# A nanobody against a cyanobacterial anti-sigma factor antagonist

A phenylalanine, the only aromatic residue of the site, lay in a loop near a helical surface rich in isoleucine and leucine. That surface belonged to the target, an anti-sigma factor antagonist from Cyanophyceae (possibly a single domain of it), and the binder was a nanobody (VHH). All structures and all shifts in binding described here came from computation, and none from experiment.

Target sequence: MNINIFEPSGSLDGNKANELRNDVKDALSKGAKTILIDLKDVSFMNSSGIGALVATLKEVKKGGSKLFLCSLSEQVRIIFQLTKMERVFNTFLNREEFEENVSKSADG

Starting nanobody: EVKLVESGGGLVQPGGSLRLSCAASGSTSTFSIMGWYRQTPGKQRDLVADISRDGETYYGDSVKGRFTISRDNTKNTVYLQMNSLKPEDTAVYYCYGFTWDFRLYWGQGTQVTVSS

Predicted structure:
Amino acid sequence: MNINIFEPSGSLDGNKANELRNDVKDALSKGAKTILIDLKDVSFMNSSGIGALVATLKEVKKGGSKLFLCSLSEQVRIIFQLTKMERVFNTFLNREEFEENVSKSADG
Amino acid sequence: EVKLVESGGGLVQPGGSLRLSCAASGSTSTFSIMGWYRQTPGKQRDLVADISRDGETYYGDSVKGRFTISRDNTKNTVYLQMNSLKPEDTAVYYCYGFTWDFRLYWGQGTQVTVSS
């Protein structure tokens, strides 16, 4: 399985989120089918950062690939609840949960 | 600096009512949403209710129909009327303010205990 993992850090503002978006686009152009963004080192996101993540999700879906998030801090989780993003993104508690759920998928 | 100050918590019998209030001192008109989360020991904070500057409300499923949130934008104050309280409503209730750039501000929390 070819899983592409990205680990942004600090505050995920519009600039950092756009850099991440470009890195994901590059991976998609090289045939990536599964993208995991591990947010364990992200303490905050602003509205521009979330907007760029939504744009990234749309690009991943357009290419027929899957995007997952994991390791949301409590602050980021609450921001996702308040912005209704928990219904938009597929999230896991951590990498271990991601591996258990994605590795067990029959849809390879 | 912005501070959020809760009041109105306490002990109440099942079926009773409480009214929480939360005032932002240091006044800012930047809160797009104000509301409450609640937390029981060992669990994450759960969204109870919130309200936008325009009056749009949201309620968690477990409180819908029993709680009413309202907001006074001129005082930067949010209110939560809690009716038909149940033991499972027992928690620390945290007031919060959420800005257009997604910053969260929290109060210190107020204990609500529903017990016979």
């Amino acid at each position: 399985m070819n899983i592409n993992i990205f680990e942004p850090s600090g505050s995920l503002d519009g600039n950092k989120a756009n850099e991440l978006r470009n890195d994901v686009k590059d991976a998609l152009s090289k045939g990536a089918k599964t993208i995991l963004i591990d947010l364990k080192d992200v303490s905050f996101m602003n509205s521009s950062g979330i907007g760029a993540l939504v744009a990234t999700l749309k690009e991943v879906k357009k290419g027929g690939s899957k995007l997952f998030l994991c390791s949301l801090s409590e602050q980021v989780r609450i921001i996702f609840q308040l912005t209704k993003m928990e219904r938009v993104f597929n999230t896991f508690l951590n990498r271990e949960e991601f591996e258990e759920n994605v590795s067990k998928s029959a849809d390879g | 600096e912005v501070k959020l100050v809760e009041s109105g918590g306490g002990l109440v019998q099942p079926g009773g009512s409480l009214r929480l209030s939360c005032a932002a001192s240091g006044s800012t008109s930047t809160f797009s949403i104000m509301g409450w989360y609640r937390q029981t020991p060992g669990k994450q904070r759960d969204l109870v209710a919130d309200i936008s500057r325009d009056g749009e409300t949201y309620y968690g499923d477990s409180v819908k129909g029993r709680f009413t949130i309202s907001r006074d934008n001129t005082k930067n104050t949010v209110y939560l009327q809690m009716n038909s309280l149940k033991p499972e409503d027992t928690a620390v209730y945290y007031c919060y303010g959420f800005t257009w750039d997604f910053r969260l501000y929290w109060g210190q929390g107020t204990q609500v205990t529903v017990s016979s």

Residues were numbered sequentially along each chain, without an antibody numbering scheme. Each variant was built on and compared with the parent sequence, meaning the best design up to that point. Substitutions were always in the nanobody.

## F102->Y and L104->I

The first variant made two conservative substitutions in CDR3, adding a hydroxyl at 102 and moving the side-chain branch at 104. The starting nanobody could not be placed reliably on the target, so what F102 and L104 touched was unknown. Predicted affinity stayed about level. The variant had no dependable binding mode either, and the starting design remained the parent sequence.

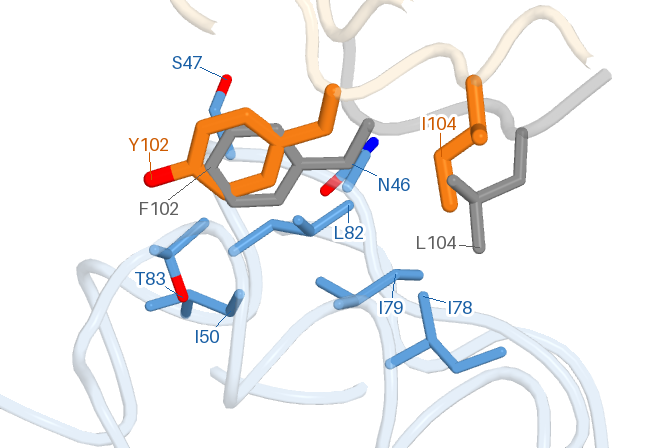
F102->Y and L104->I, with old side chains in gray, new ones in orange and target residues, including N46, I50, I79 and L82, in blue. Each close-up shows one of several predicted models, with close polar atoms joined by dashes; a bond that most other predictions lack is treated as absent in the text.

## Y96->N and L104->A

Two large CDR3 side chains, neither with known partners, gave way to a small amide and a methyl group. This variant was a poorer predicted binder. Its position on the target was also uncertain, though the loss of hydrophobic surface was a plausible cause.

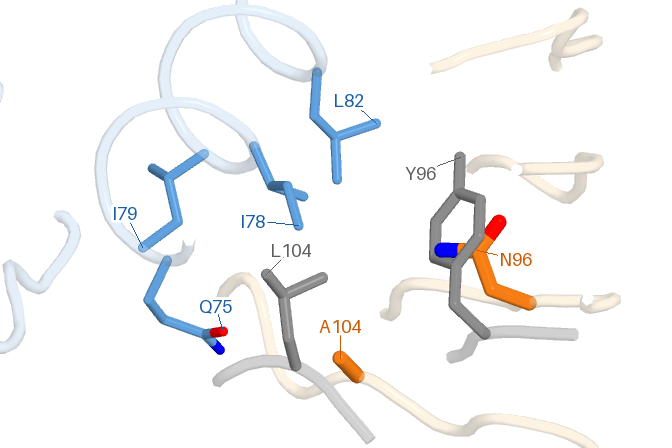
L104->A and Y96->N, with target residues Q75, I78, I79 and L82.

## Y58->W and F98->Y

Y58 in CDR2 took a larger ring and F98 in CDR3 gained a hydroxyl; the contacts of both were undetermined. Predicted affinity fell. No reliable complex emerged to show which substitution was responsible.

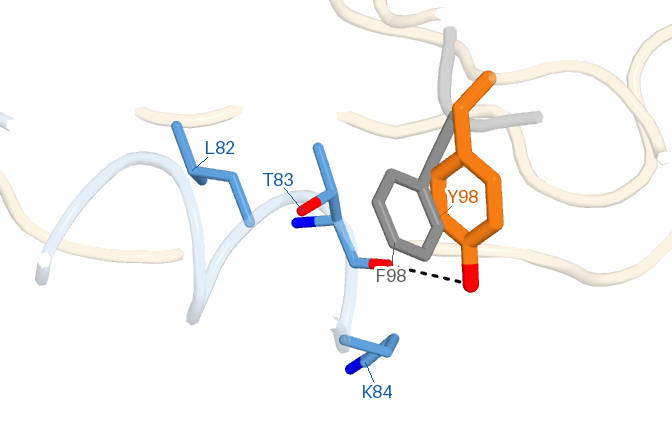
F98->Y near target L82, T83 and K84, with the old binder superimposed on the new pose.

## F98->M and L104->V

These CDR3 substitutions kept both positions hydrophobic, replacing a ring with a flexible chain and shortening a leucine. Neither old residue had an established partner. The pair was predicted to be harmful. The binding mode stayed unresolved, but the result hinted that shape mattered as well as hydrophobicity.

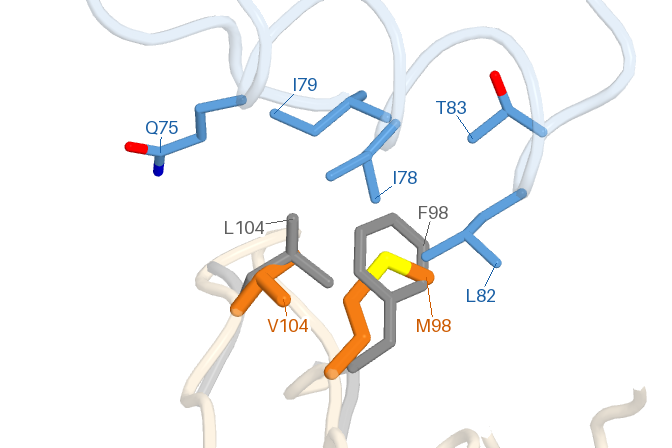
L104->V and F98->M, with target residues Q75, I78, I79, L82 and T83.

## F98->L and R103->N

In CDR3, whose contacts were still unknown, F98 became aliphatic and R103 lost its positive charge. Together the substitutions were predicted to be harmless, but they brought no gain and were not kept. The variant lacked a trustworthy placement, so two neutral changes could not be told from two that cancelled.

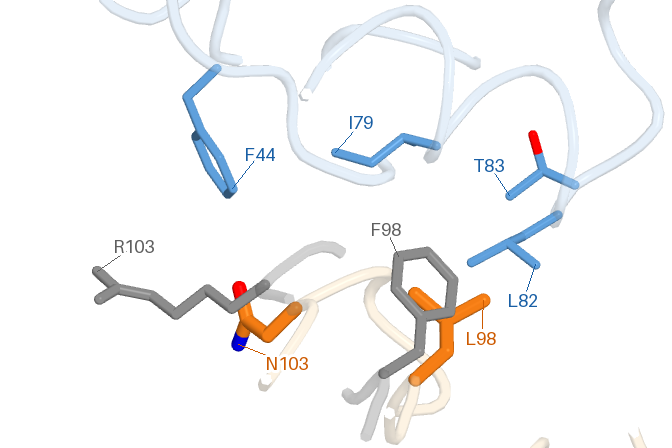
F98->L and R103->N, with target residues F44, I79, L82 and T83.

## Y96->W and F102->I

This variant enlarged one CDR3 ring and exchanged another for a branched chain, again with no known contacts to go on. The outcome was a poorer predicted binder, and the modelled complex was too uncertain to explain why.

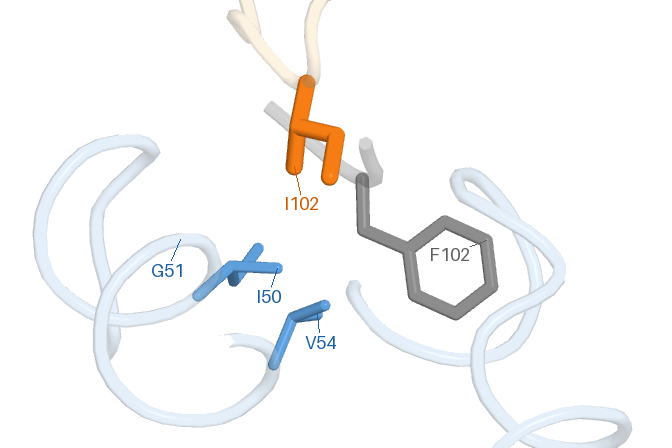
F102->I near target I50, G51 and V54, with the old binder superimposed on the new pose.

## F98->Y and D101->E

The hydroxyl at 98 was tried again, now with a longer acidic side chain at 101. Neither CDR3 residue had defined partners in the parent sequence. Predicted affinity dropped, and the new contacts could not be established.

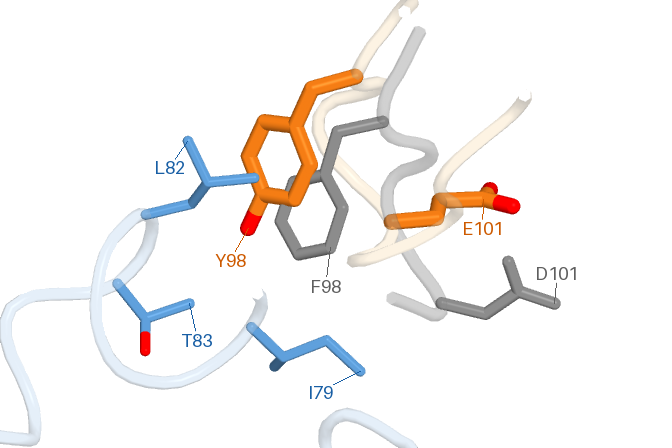
F98->Y and D101->E, with target residues I79, L82 and T83.

## F98->Y and W100->S

Here tyrosine at 98 accompanied a swap of the bulky CDR3 tryptophan for serine, with the old contacts likewise unknown. This combination was predicted to be harmful and gave no settled binding mode. Every variant with Y98 had so far lost ground, which cast suspicion on the hydroxyl without isolating it.

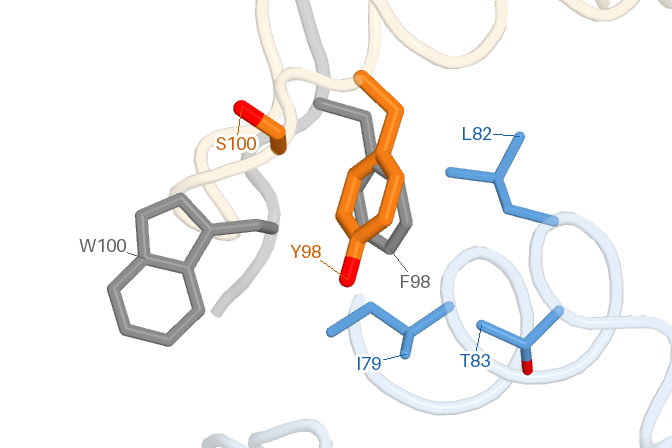
F98->Y and W100->S, with target residues I79, L82 and T83.

## Y58->F and F98->K

CDR2 lost a hydroxyl and CDR3 traded a ring for a positive charge, at positions with no assigned partners. The variant proved a poorer predicted binder. Lysine is costly to bury, but without a dependable structure that explanation was only a guess.

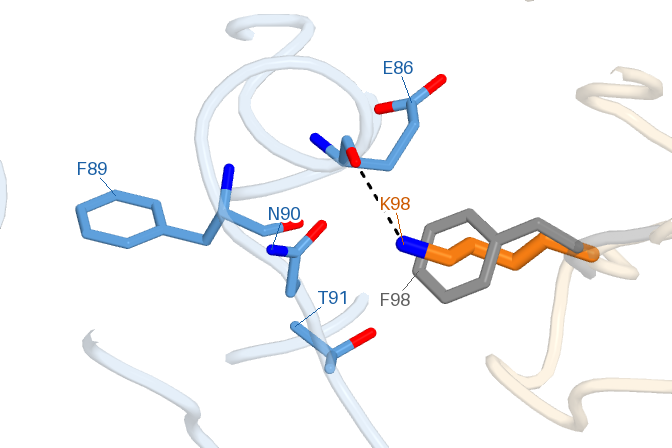
F98->K near target E86, F89, N90 and T91, with the old binder superimposed on the new pose.

## D101->L and L104->Y

An acid became hydrophobic and a leucine became aromatic, both in the still unplaced CDR3. Predicted affinity declined. The added bulk produced no reliable interface from which to read a cause.

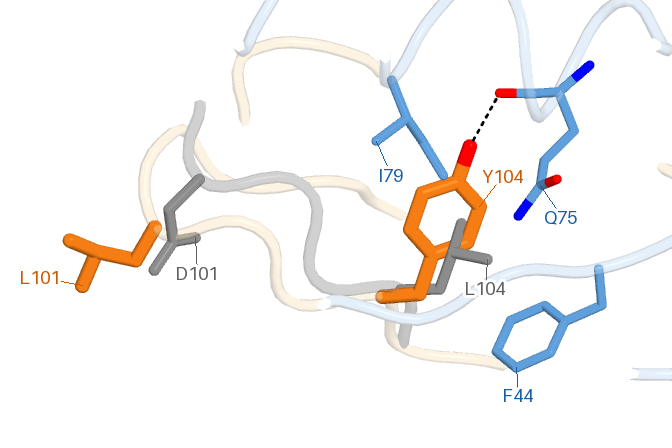
L104->Y and D101->L near target F44, Q75 and I79, with the old binder superimposed on the new pose.

## Y96->S and F102->D

Two CDR3 rings with undetermined contacts were replaced by small polar groups, one of them charged. The substitutions were predicted to be harmful. Placement remained doubtful, although the result echoed the earlier variant with a small polar residue at 96.

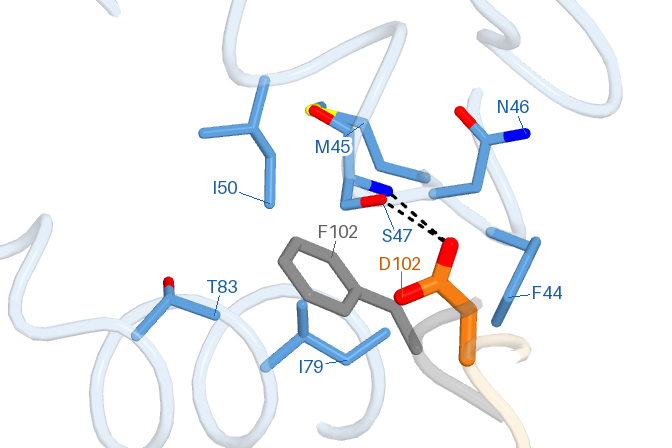
F102->D, with target residues including F44, N46, S47, I50 and I79.

## Y58->E and W100->E

Glutamate replaced an aromatic residue in both CDR2 and CDR3, where the old contacts were unknown. This variant was a better predicted binder and became the parent sequence.

The nanobody now had a defined position, in which E58 formed a salt bridge with K84 in a target loop. E100 made no lasting contact. The charge pair probably helped to orient the binder, something the tryptophan and phenylalanine tried at 58 could not do in the same way, though a contribution from E100 could not be excluded.

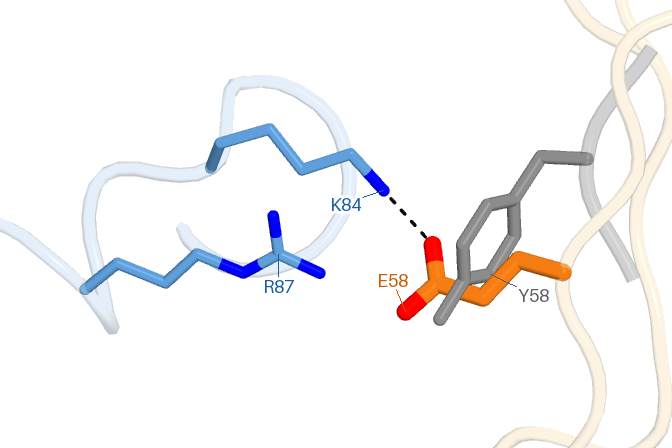
Y58->E, with target residues K84 and R87.

## D50->N and F98->D

D50 in CDR2, which only grazed target L82, lost its charge. F98 in CDR3, which rested against target I79, L82 and T83, acquired one. Predicted affinity fell, and the variant was set aside.

N50 still grazed L82, while D98 kept only a marginal contact with that leucine. The binder's F102 picked up packing against I79. The likely problem was that a short carboxylate could not cover a largely hydrophobic helical patch as the ring had.

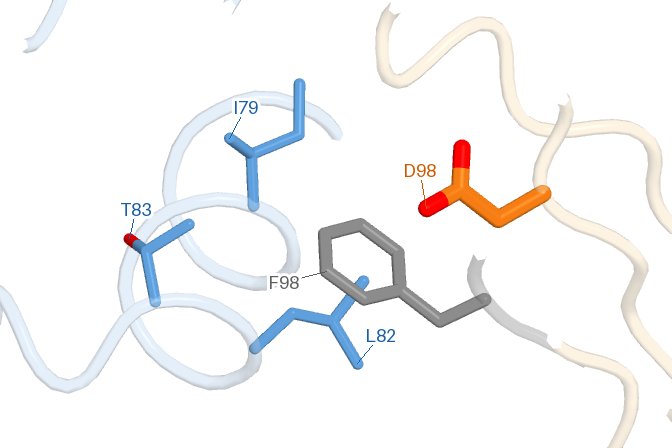
F98->D, with target residues I79, L82 and T83.

## Y96->I and R103->V

Both CDR3 positions became branched and aliphatic. Y96 had lain against target L82, whereas R103 had no persistent partner. Predicted affinity rose sharply, and both substitutions were carried forward.

I96 still packed against L82, and V103 stayed clear of the target. Elsewhere the binder's I33 came to rest on L82, while its framework Q44 lost its packing with target R77. A hydroxyl-free side chain may have suited the leucine better, or removing arginine may have altered the loop. The contacts alone did not explain so large a gain.

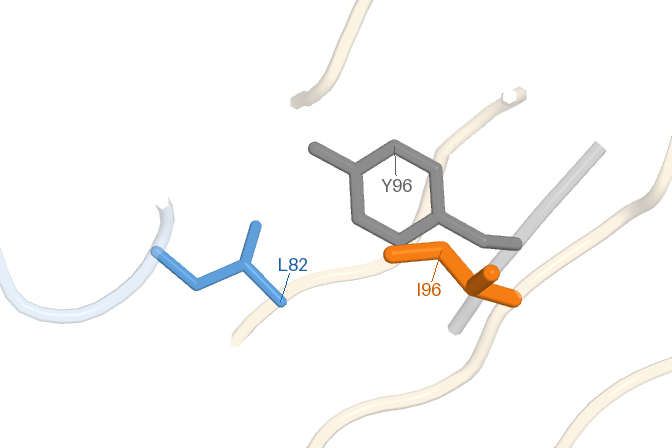
Y96->I, with target residue L82.

## G55->L and F102->A

G55 in CDR2, which had no regular target contact, gained a side chain. F102 in CDR3 lost the ring that had lain across target N46, S47, I50 and T83. The pair was predicted to be harmless, with no clear advantage, so the parent sequence stood.

L55 found no partner, and A102 touched only N46 and S47. The binder's D101, however, gained a backbone-to-backbone hydrogen bond with target S47. That bond may have offset the lost packing, suggesting that the ring was dispensable if the loop could adjust.

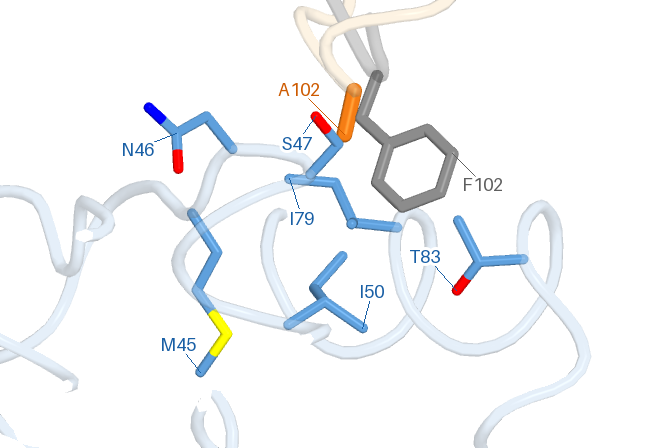
F102->A, with target residues including N46, S47, I50 and T83.

## S29->V and I96->F

S29 in CDR1, without a stable target contact, became hydrophobic. I96 in CDR3, which sat against target L82, became aromatic again. The substitutions were predicted to be helpful, and this variant took over as the parent sequence.

V29 stayed off the target. F96 kept the contact with L82, and the binder's L104 gained packing against target Q75. Phenylalanine plausibly offered a broad nonpolar face without the hydroxyl of tyrosine or the bulk of tryptophan, although its effect was not separated from that of V29.

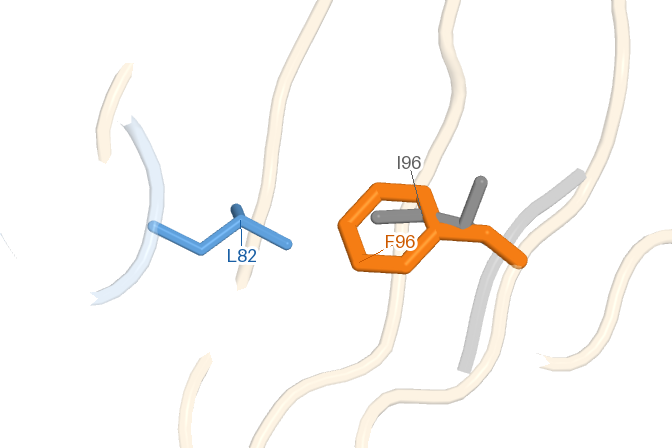
I96->F, with target residue L82.

## I33->Y and L104->V

I33 in CDR1, by now only brushing target L82, was enlarged. L104 in CDR3, which lay along target Q75, I78 and I79, was shortened. The result was a much poorer predicted binder, and neither substitution was kept.

Y33 did no more than brush L82. V104 lost Q75 and I78 and made only slight contact with I79 and L82, while the binder's F98 lost its packing against I79. Valine was probably too short to reach along the helix, consistent with the earlier losses involving valine and alanine here, but Y33 may have shared the blame.

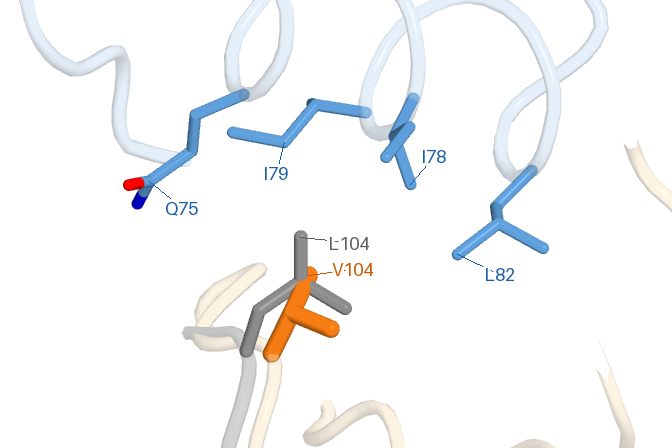
L104->V, with target residues Q75, I78, I79 and L82.

## F98->Y and F102->Y

Each of these CDR3 rings gained a hydroxyl. F98 had covered target I79, L82 and T83, and F102 had covered N46, S47, I50, I79 and T83. Predicted affinity fell steeply.

Y98 retained L82 and T83, and Y102 retained S47, I50 and T83. Both lost I79, Y102 also lost N46, and the binder's L104 came away from Q75. The hydroxyls probably fitted poorly around the hydrophobic I79. Y98 was the stronger suspect, since it accompanied a loss whenever it was tried, whereas Y102 had once been tolerated in a design with no reliable placement.

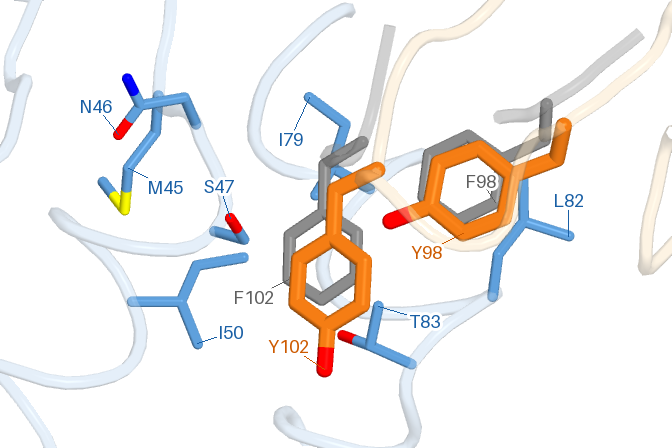
F102->Y and F98->Y, with target residues including N46, S47, I50, I79, L82 and T83.

## The resulting nanobody

The best design overall was the variant that introduced V29 and F96. Relative to the start, it carried S29->V, Y58->E, Y96->F, W100->E and R103->V. It was a far better predicted binder, and its interface was modelled with confidence.

Final nanobody: EVKLVESGGGLVQPGGSLRLSCAASGSTVTFSIMGWYRQTPGKQRDLVADISRDGETEYGDSVKGRFTISRDNTKNTVYLQMNSLKPEDTAVYYCFGFTEDFVLYWGQGTQVTVSS

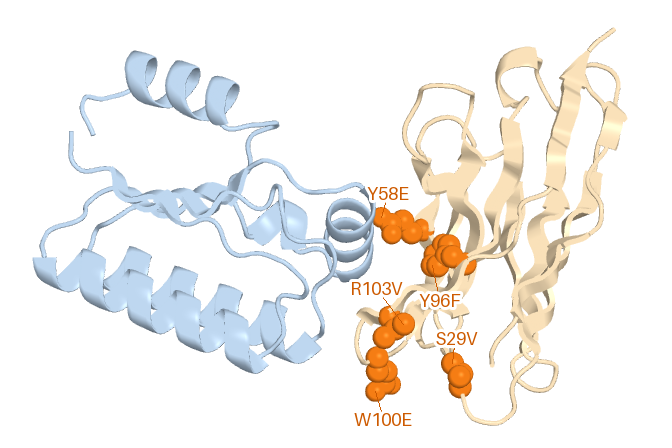
The whole final complex, with the target in pale blue, the binder in pale orange and side chains that differ from the start as orange spheres.

## What the target wanted from a binder

The predictions favored nonpolar cover for the target's helical I78, I79 and L82. In the binder, F96 packed against L82, F98 against I79, L82 and T83, and L104 against Q75, I78 and I79, with framework W106 also on I78 and D50 on L82. Phenylalanine or isoleucine suited 96, phenylalanine suited 98, and leucine suited 104; leucine at 98 and isoleucine at 104 appeared tolerable in the early, uncertain models. F102 extended the cover to target N46, S47 and I50, but seemed less essential.

Polar contacts bordered this core. The predictions favored an acid at 58 facing target K84, and the final model had a hydrogen bond from D101 to target S47. Framework Y37 hydrogen-bonded to target Q81, Q44 to R77, and the backbone of R45 to E74 and R77, though these framework positions were never varied. V29, E100 and V103 came with gains but made no steady contact.

The predictions disfavored tyrosine or a charge at 98, small polar residues or tryptophan at 96, and a shorter or aromatic side chain at 104. Since all substitutions were made in pairs, the most credible of these preferences were those that recurred with different partners, above all keeping position 98 free of polar groups and position 104 long enough to reach the helix.